Interviewer: The target is the PLAT domain of the polyunsaturated fatty acid lipoxygenase ALOX15 from Pongo abelii.

Its sequence is: GLYRIRVSTGASLYAGSNNQVQLWLVGQHGEAALGTRLWPARGKETELKVEVPEYLGPLLFVKLRKRHLLTDDAWFCNWISVQGPGAGDEVRFPCYRWVEGNGVLSLPEGTGR

The starting antibody Fv is: VH: QVQLQESGPGLVKPSETLSLTCTVSGFTESKYFDHWVRQAPGKGLEWLGVIDSKKNPSYNTPFTSRLTISVDTSKNQFSLKLSSVTAADTAVYYCARVKPMKSEHWGQGTLVTVSS VL: EIVLTQSPDFQSVTPKEKVTITCRASQSVDGNLHWYQQKPDQSPKLLIKHANILDSGIPSRFSGSGSGTDFTLTINSLEAEDAATYYCQQTATDLPTFGQGTKLEIK

Predicted structure:
Amino acid sequence: GLYRIRVSTGASLYAGSNNQVQLWLVGQHGEAALGTRLWPARGKETELKVEVPEYLGPLLFVKLRKRHLLTDDAWFCNWISVQGPGAGDEVRFPCYRWVEGNGVLSLPEGTGR
Amino acid sequence: QVQLQESGPGLVKPSETLSLTCTVSGFTESKYFDHWVRQAPGKGLEWLGVIDSKKNPSYNTPFTSRLTISVDTSKNQFSLKLSSVTAADTAVYYCARVKPMKSEHWGQGTLVTVSS
Amino acid sequence: EIVLTQSPDFQSVTPKEKVTITCRASQSVDGNLHWYQQKPDQSPKLLIKHANILDSGIPSRFSGSGSGTDFTLTINSLEAEDAATYYCQQTATDLPTFGQGTKLEIK
């Protein structure tokens, strides 16, 4: 089904990044790497619409990876939100921290504990 | 070691343009922010402006009509031009380079006096 | 413009005492508040970045706390070398500002 994803980048002077960000959706029944990449801009909500053929079930985590070829460009991510197929409820995954390096970061659901 | 050094005339006549260059050595990373900050004698720090390594500037509001900051990434230099100076522009001028979450480096400062 | 107001403007302090300096922002800066130390005839030196992160090489007697509008720099056992002027700075917008400074002198 079609997922709508929003990525919120902090508005402070240094918050954005020119590094590429890759995302995964992790549900109870499966995990999907998203084919679409994004470049998080300072003070922006970046929206992605991505077709995910796999059935994931209720989402548990979002994974993200910021990648750089030459220079690590730190990124302040506020949150990522995901709305599943059929205009379902939007699920928010808080981050509120600096994302550095090339590692994979897992963000559990924050507000619907 | 990373070093920043301000250079330029120490004396500027009123109504003329104050021009400074900051030369950076020992810094090998891309993706940084270059700041100019000044301090009038006996006063606090005043932020003047910033330019990123993609040459996007931001200037403190009172200076938007008089201030230009530029960067030359090939020479590892950035510069300040402040036009139409008065005695109120007499200050120590500092340059600084920030790699967010990694490092921050300041020059030693250079006194610029605006006097007839 | 986000105005940062520090308190106190001046403090005479005794070595080994705990010192607290505050910085109040005119609007929320979230965690984008930094602390600098400036000794006479020297350039500013970053102590604390993003409210509570010690910069590399800074002694652990320095700490920072707060978020939003109210921030505190603490020196947990003052040493003679800590006599300096301290500034807070915000980078919450593309118009950074400094506080007016807090001067610490040794009694």
């Amino acid at each position: 089904g079609l997922y709508r994803i929003r990525v919120s980048t902090g508005a402070s002077l240094y918050a954005g990044s020119n590094n590429q960000v890759q995302l995964w959706l992790v549900g109870q029944h499966g995990e999907a790497a998203l084919g679409t990449r994004l470049w998080p801009a300072r003070g922006k909500e970046t929206e992605l619409k991505v077709e995910v053929p796999e059935y994931l079930g209720p989402l548990l985590f979002v994974k993200l990876r910021k990648r750089h070829l030459l220079t690590d460009d730190a990124w302040f991510c506020n949150w990522i939100s995901v709305q599943g197929p059929g205009a379902g409820d939007e699920v928010r995954f808080p981050c509120y921290r600096w994302v550095e390096g090339n590692g994979v970061l897992s963000l559990p659901e924050g507000t619907g504990r | 070691q990373v070093q920043l050094q301000e250079s330029g005339p120490g004396l500027v006549k009123p109504s003329e343009t104050l021009s400074l260059t900051c030369t950076v050595s020992g810094f090998t990373e891309s993706k940084y922010f270059d700041h100019w900050v000044r301090q009038a004698p006996g006063k606090g720090l005043e932020w003047l402006g910033v330019i990123d390594s993609k040459k996007n500037p931001s200037y403190n509001t009172p200076f938007t009509s008089r201030l230009t900051i530029s960067v030359d990434t090939s020479k590892n230099q950035f510069s300040l031009k402040l036009s139409s100076v008065t005695a109120a522009d007499t200050a120590v001028y500092y340059c600084a380079r920030v790699k967010p979450m990694k490092s921050e480096h300041w020059g030693q400062g250079t006194l610029v006096t605006v006097s007839s | 413009e986000i105005v940062l107001t520090q308190s106190p403007d001046f403090q005479s302090v005794t070595p080994k005492e705990k010192v607290t300096i505050t910085c109040r922002a005119s609007q929320s800066v979230d965690g984008n508040l930094h602390w600098y130390q400036q000794k006479p005839d020297q350039s500013p030196k970053l102590l604390i970045k993003h409210a509570n992160i010690l910069d590399s090489g800074i002694p652990s007697r320095f700490s920072g706390s707060g978020s939003g509008t109210d921030f505190t720099l603490t020196i947990n056992s003052l040493e003679a070398e800590d006599a300096a002027t301290y500034y807070c700075q915000q980078t919450a917008t593309d118009l950074p500002t400094f506080g007016q400074g807090t001067k610490l002198e040794i009694k």

Where is the site?

Designer: Mostly on target loops: Ala11 to Tyr14, Asn18, Arg42, Leu70 to Ala74, and Glu100, with Trp98 on a strand. Binder residues carry HC or LC for heavy or light chain, numbered sequentially along each; residues without a prefix are the target's. All structures and binding effects here are predictions, and none is measured.

Interviewer: Is HC K99N/M101P harmful or helpful to the complex?

Designer: Very harmful, by prediction. In CDR-H3, HC Lys99 hydrogen-bonds to the Asp72 backbone, and HC Met101 rests against Ala74, Trp98 and Glu100. The candidate cannot be placed reliably. Proline may distort the loop, but either swap could be responsible. The starting design remains our reference, the best so far.

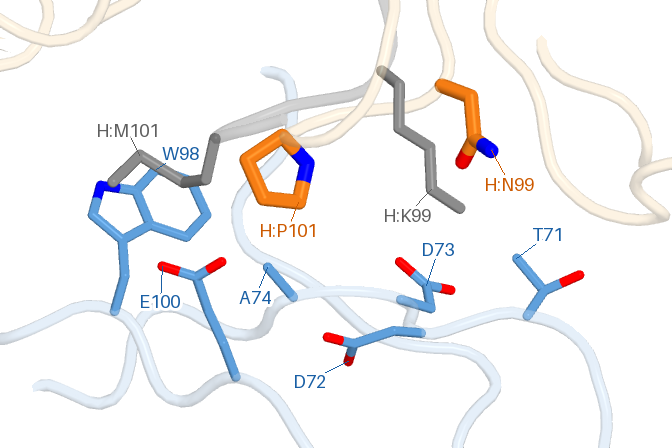
HC K99N/M101P near target Thr71, Asp72, Asp73, Ala74, Trp98 and Glu100, with old side chains gray, new ones orange and target residues blue. Dashes in these pictures mark polar contacts in a single prediction; the text goes by what most predictions agree on, which may be fewer bonds.

Interviewer: Tell me whether HC K54L with LC A92S gains or loses affinity.

Designer: Neither; predicted affinity is about unchanged, so the reference stays. Leucine gives up the hydrogen bond from HC Lys54 in CDR-H2 to Asn18. LC Ser92 in CDR-L3 only grazes Ala11, Ser12 and Leu13, as alanine does. LC Asp94 gains a salt bridge to Arg42, so the lost bond may be either dispensable or offset.

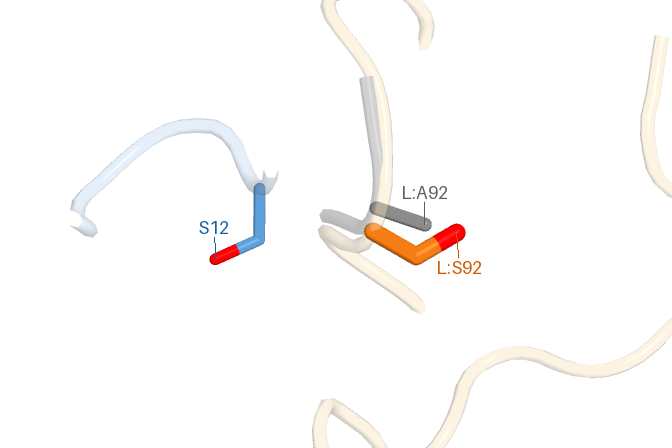
LC A92S beside target Ser12.

Interviewer: Can LC D94Q/P96Y be regarded as beneficial for engaging the target?

Designer: No, it is predicted to be severely detrimental, and is dropped. Both original CDR-L3 residues brush Leu13, and LC Asp94 also skims Arg42. There is no trustworthy pose for their replacements. Tyrosine might crowd the interface or alter a loop shape that proline supports.

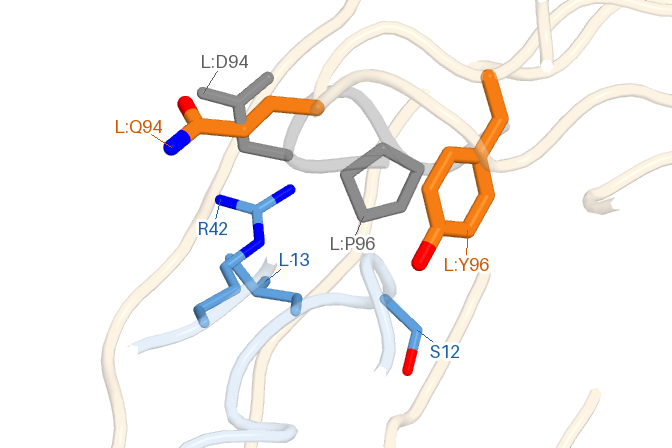
LC D94Q/P96Y with target Ser12, Leu13 and Arg42.

Interviewer: If the binder carries HC K54Q/P100F, does binding get stronger?

Designer: No, it is expected to weaken, so the reference holds. HC Gln54 loses the Asn18 bond. HC Pro100 in CDR-H3 lies against Tyr14, and phenylalanine keeps that contact while reaching Trp98. Elsewhere, HC Glu29 bonds to Thr71, HC Phe33 meets Leu13, and HC Lys99 replaces HC Lys31 in packing against Asp73. These contacts don't explain the decline; losing proline's rigidity might.

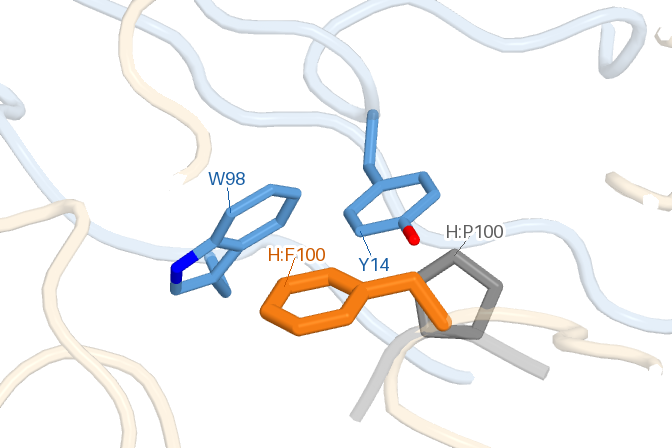
HC P100F with target Tyr14 and Trp98.

Interviewer: Does HC K54N with LC H50W leave affinity intact?

Designer: No, computed affinity drops, and neither swap is kept. In the reference, HC Lys54 bonds to Asn18 and LC His50 in CDR-L2 leans on Trp98. The new arrangement is uncertain. Since another candidate tolerates losing that lysine, tryptophan's bulk is a plausible cause, though unproven.

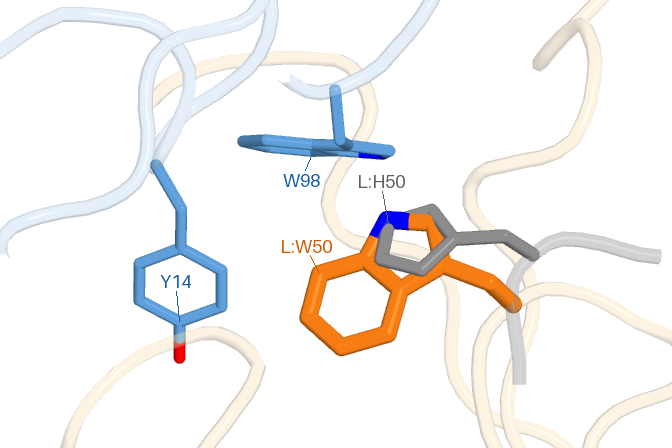
LC H50W with target Tyr14 and Trp98.

Interviewer: Does HC K54T with LC N32Y give better affinity than the reference has?

Designer: No, far poorer predicted affinity, so both are discarded. They replace the hydrogen-bond partners of Asn18 and Ser12, respectively, and the new contacts cannot be read with confidence. Tyrosine may be too large for the spot that the compact LC Asn32 occupies in CDR-L1.

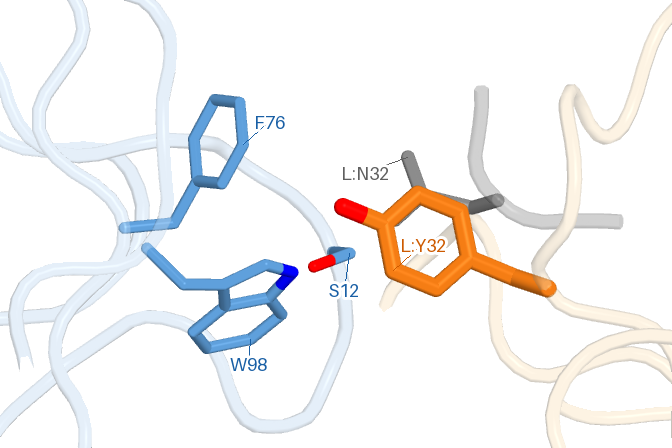
LC N32Y with target Ser12, Phe76 and Trp98.

Interviewer: Is HC M101L alone harmful or helpful?

Designer: Harmful in the model, so the reference keeps methionine. Its flexible side chain lies across Ala74, Trp98 and Glu100. Leucine is also hydrophobic, but branched, and may fit less easily in these surroundings. Without a dependable pose, that remains a guess.

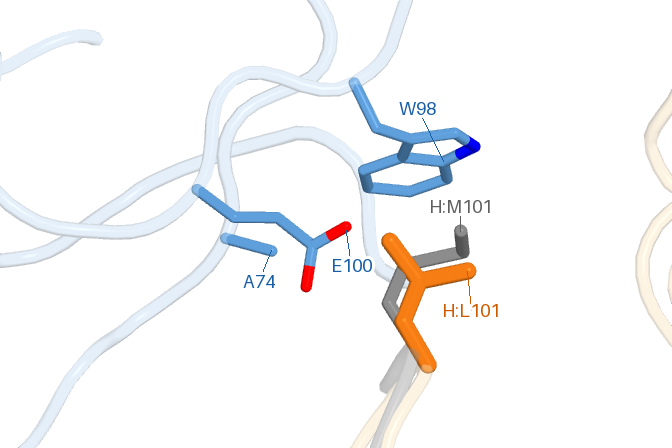
HC M101L with target Ala74, Trp98 and Glu100.

Interviewer: Tell me whether LC D94T gains or loses affinity.

Designer: It gains predicted affinity and becomes the reference. Where aspartate only skims Leu13 and Arg42, LC Thr94 settles against both, and HC Phe33 now reaches Leu13 too. Threonine's methyl group probably suits leucine and the hydrocarbon stretch of arginine better than a carboxylate does.

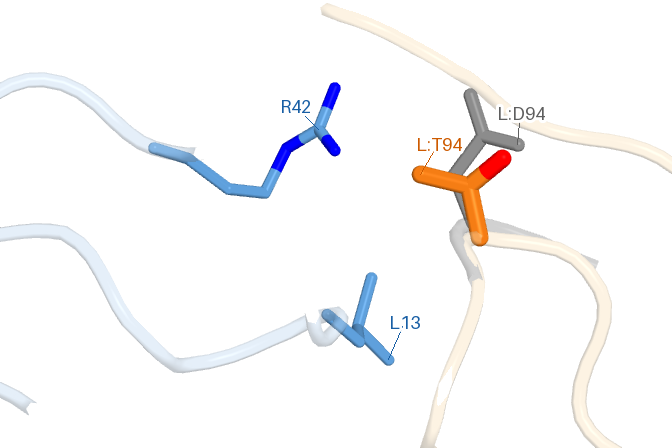
LC D94T with target Leu13 and Arg42.

Interviewer: Can HC K99R with LC P96W be regarded as beneficial?

Designer: No, it is computed to be strongly detrimental and is set aside. HC Lys99 bonds to the Asp72 backbone and LC Pro96 lightly touches Leu13, but the candidate's placement is unresolved. Both candidates with an aromatic at LC position 96 fare badly, suggesting a need for proline's size or shape, although neither isolates that swap.

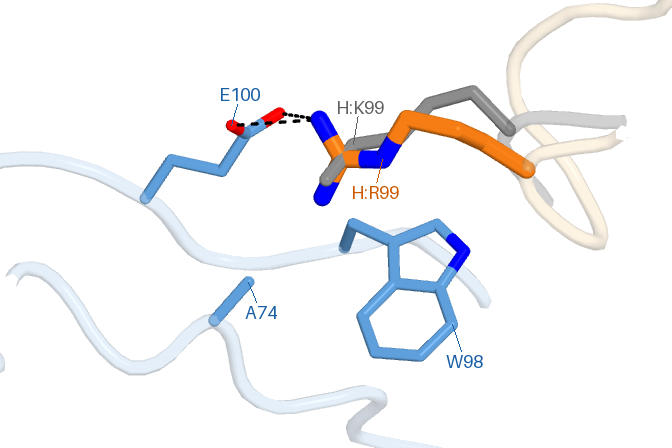
HC K99R, with the old binder laid onto the new pose, and target Ala74, Trp98 and Glu100.

Interviewer: If the binder carries HC D52E/K99Y, does binding get stronger?

Designer: Yes, it is predicted to strengthen, and both swaps join the reference. HC Asp52 in CDR-H2 has no lasting contact, whereas glutamate, one carbon longer, forms a salt bridge with Arg42. HC Tyr99 loses lysine's bond to the Asp72 backbone and finds no stable partner. HC Lys102 takes up that bond while losing salt bridges to Asp72 and Glu100, and HC Glu29 moves against Thr71. The Arg42 bridge is a tempting explanation, but the swaps arrive together.

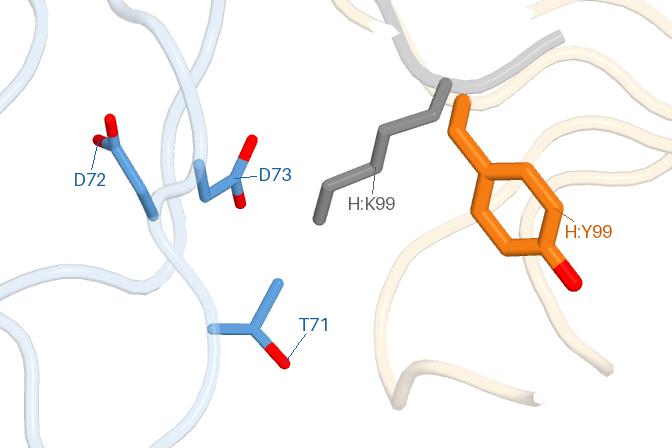
HC K99Y with target Thr71, Asp72 and Asp73.

Interviewer: Does LC T91Y leave affinity intact?

Designer: Yes, modelled affinity is about the same, and the reference stands. Either residue at this CDR-L3 position contacts Tyr14 and makes a backbone-to-backbone hydrogen bond with Leu13, which may explain the tolerance. LC Asn32 gains packing with Ser12, while LC His50 meets Phe76 and bonds to Trp98. Against that, HC Met101 leaves Glu100 and HC Lys102 loses its Asp72 backbone bond.

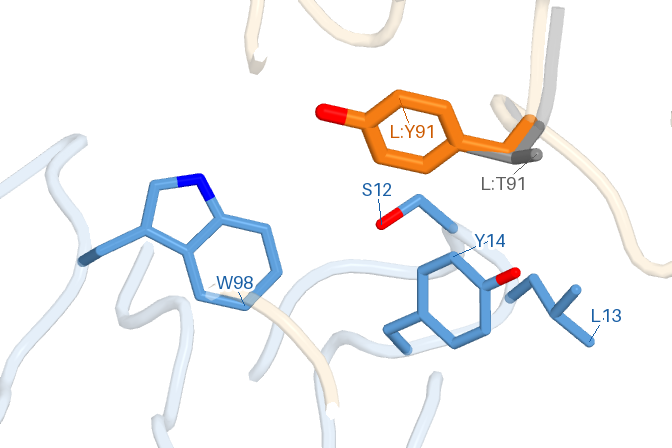
LC T91Y with target Ser12, Leu13, Tyr14 and Trp98.

Interviewer: Does HC F33Y with LC A92G give better affinity than the reference has?

Designer: No, about equal predicted affinity, so the pair is not adopted. HC Tyr33 in CDR-H1 covers Leu13 and Tyr14 as phenylalanine does, presumably because the ring is preserved. LC Gly92 still grazes Ala11 and Ser12, giving up only a faint touch on Leu13.

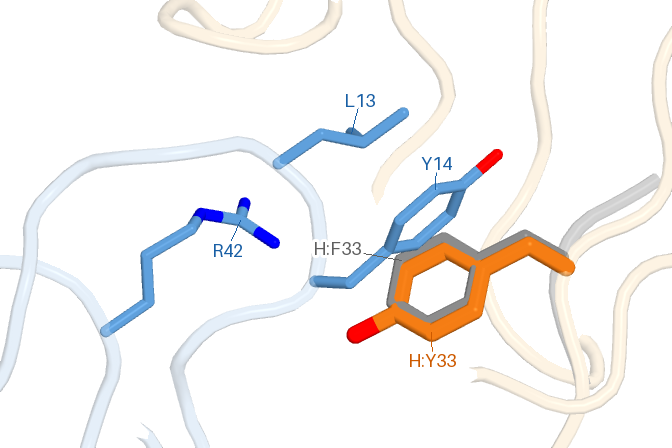
HC F33Y with target Leu13, Tyr14 and Arg42.

Interviewer: Is HC E29G/E52D harmful or helpful?

Designer: Neither; it is computed as roughly neutral, leaving the reference unchanged. Glycine in CDR-H1 loses most of glutamate's contact with Thr71, and HC Asp52 loses the Arg42 bridge. HC Phe27 now meets Thr71, and the HC Ser30 backbone bonds to Asn18. HC Lys31 trades its Asp73 salt bridge for a bond to the Tyr14 backbone, and HC Lys102 releases the Asp72 backbone. Either the rearrangement compensates or the Arg42 bridge matters less than it appears.

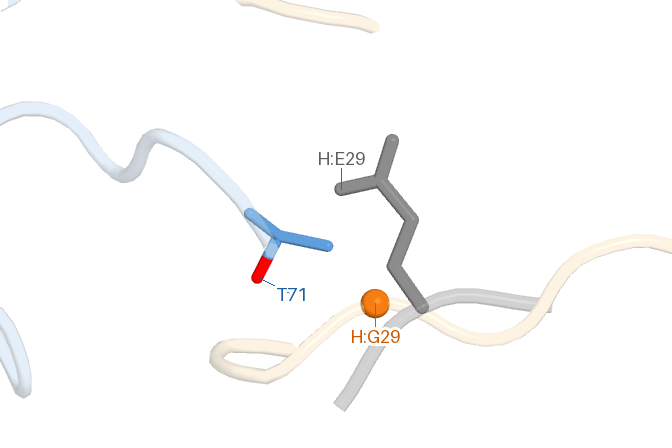
HC E29G beside target Thr71.

Interviewer: Tell me whether HC F33Y/M101L gains or loses affinity.

Designer: It gains affinity in the prediction and becomes the reference. HC Tyr33 keeps Tyr14 but leaves Leu13, while HC Leu101 covers Ala74, Trp98 and Glu100 as methionine does. HC Tyr99 now lies against Thr71 and takes over the Asp72 backbone bond from HC Lys102, and HC Glu29 bonds to Thr71. HC M101L alone hurts an earlier reference, and HC F33Y belongs to a neutral pair, so the benefit seems to depend on context, perhaps including the nearby HC Tyr99.

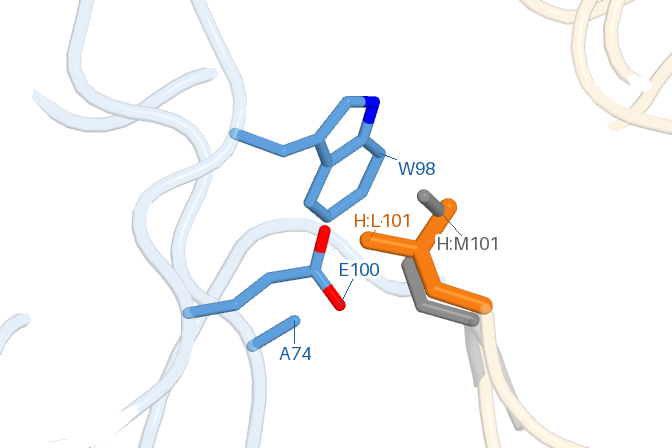
HC M101L in this candidate, with target Ala74, Trp98 and Glu100.

Interviewer: Which design is best overall?

Designer: That candidate, with HC F33Y/D52E/K99Y/M101L and LC D94T, is predicted to bind far better than the start, and its modelled interface is confident.

Its sequence is: VH: QVQLQESGPGLVKPSETLSLTCTVSGFTESKYYDHWVRQAPGKGLEWLGVIESKKNPSYNTPFTSRLTISVDTSKNQFSLKLSSVTAADTAVYYCARVYPLKSEHWGQGTLVTVSS VL: EIVLTQSPDFQSVTPKEKVTITCRASQSVDGNLHWYQQKPDQSPKLLIKHANILDSGIPSRFSGSGSGTDFTLTINSLEAEDAATYYCQQTATTLPTFGQGTKLEIK

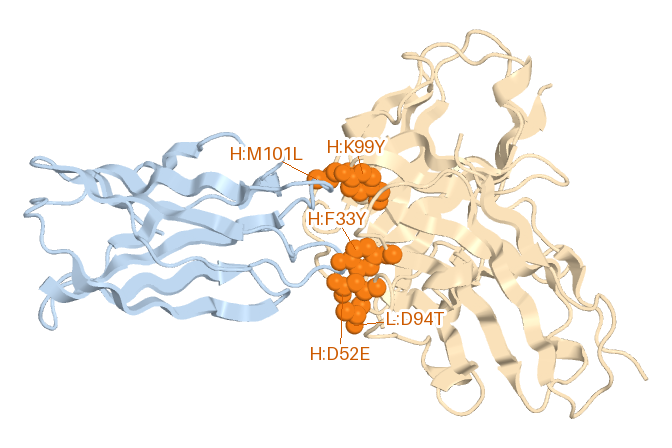
The whole final complex, with the target pale blue, the binder pale orange and side chains that differ from the start as orange spheres.

Interviewer: What does this target want from a binder?

Designer: The predictions favor surrounding Tyr14 with an aromatic at HC position 33, the compact HC Val98 and HC Pro100, and a hydrogen bond from HC His35. Next door, Leu13 takes a backbone bond from LC Thr91 and packing from the small, uncharged LC Thr94, the only improvement isolated to one swap.

Around Thr71 to Asp73, they favor hydrogen bonds from HC Glu29, HC Ser30 and HC Tyr99, plus positive charge. In the final model, HC Lys31 pairs with Asp73, and HC Lys102 again pairs with Asp72 and Glu100. HC Glu52 complements Arg42, though that bridge may be dispensable. The Trp98 patch takes LC His50 and a hydrophobic side chain at HC position 101, methionine or leucine according to context.

They disfavor candidates with large aromatics at LC positions 32, 50 and 96 or HC position 100, or proline at HC position 101, though each of those warnings comes from paired swaps.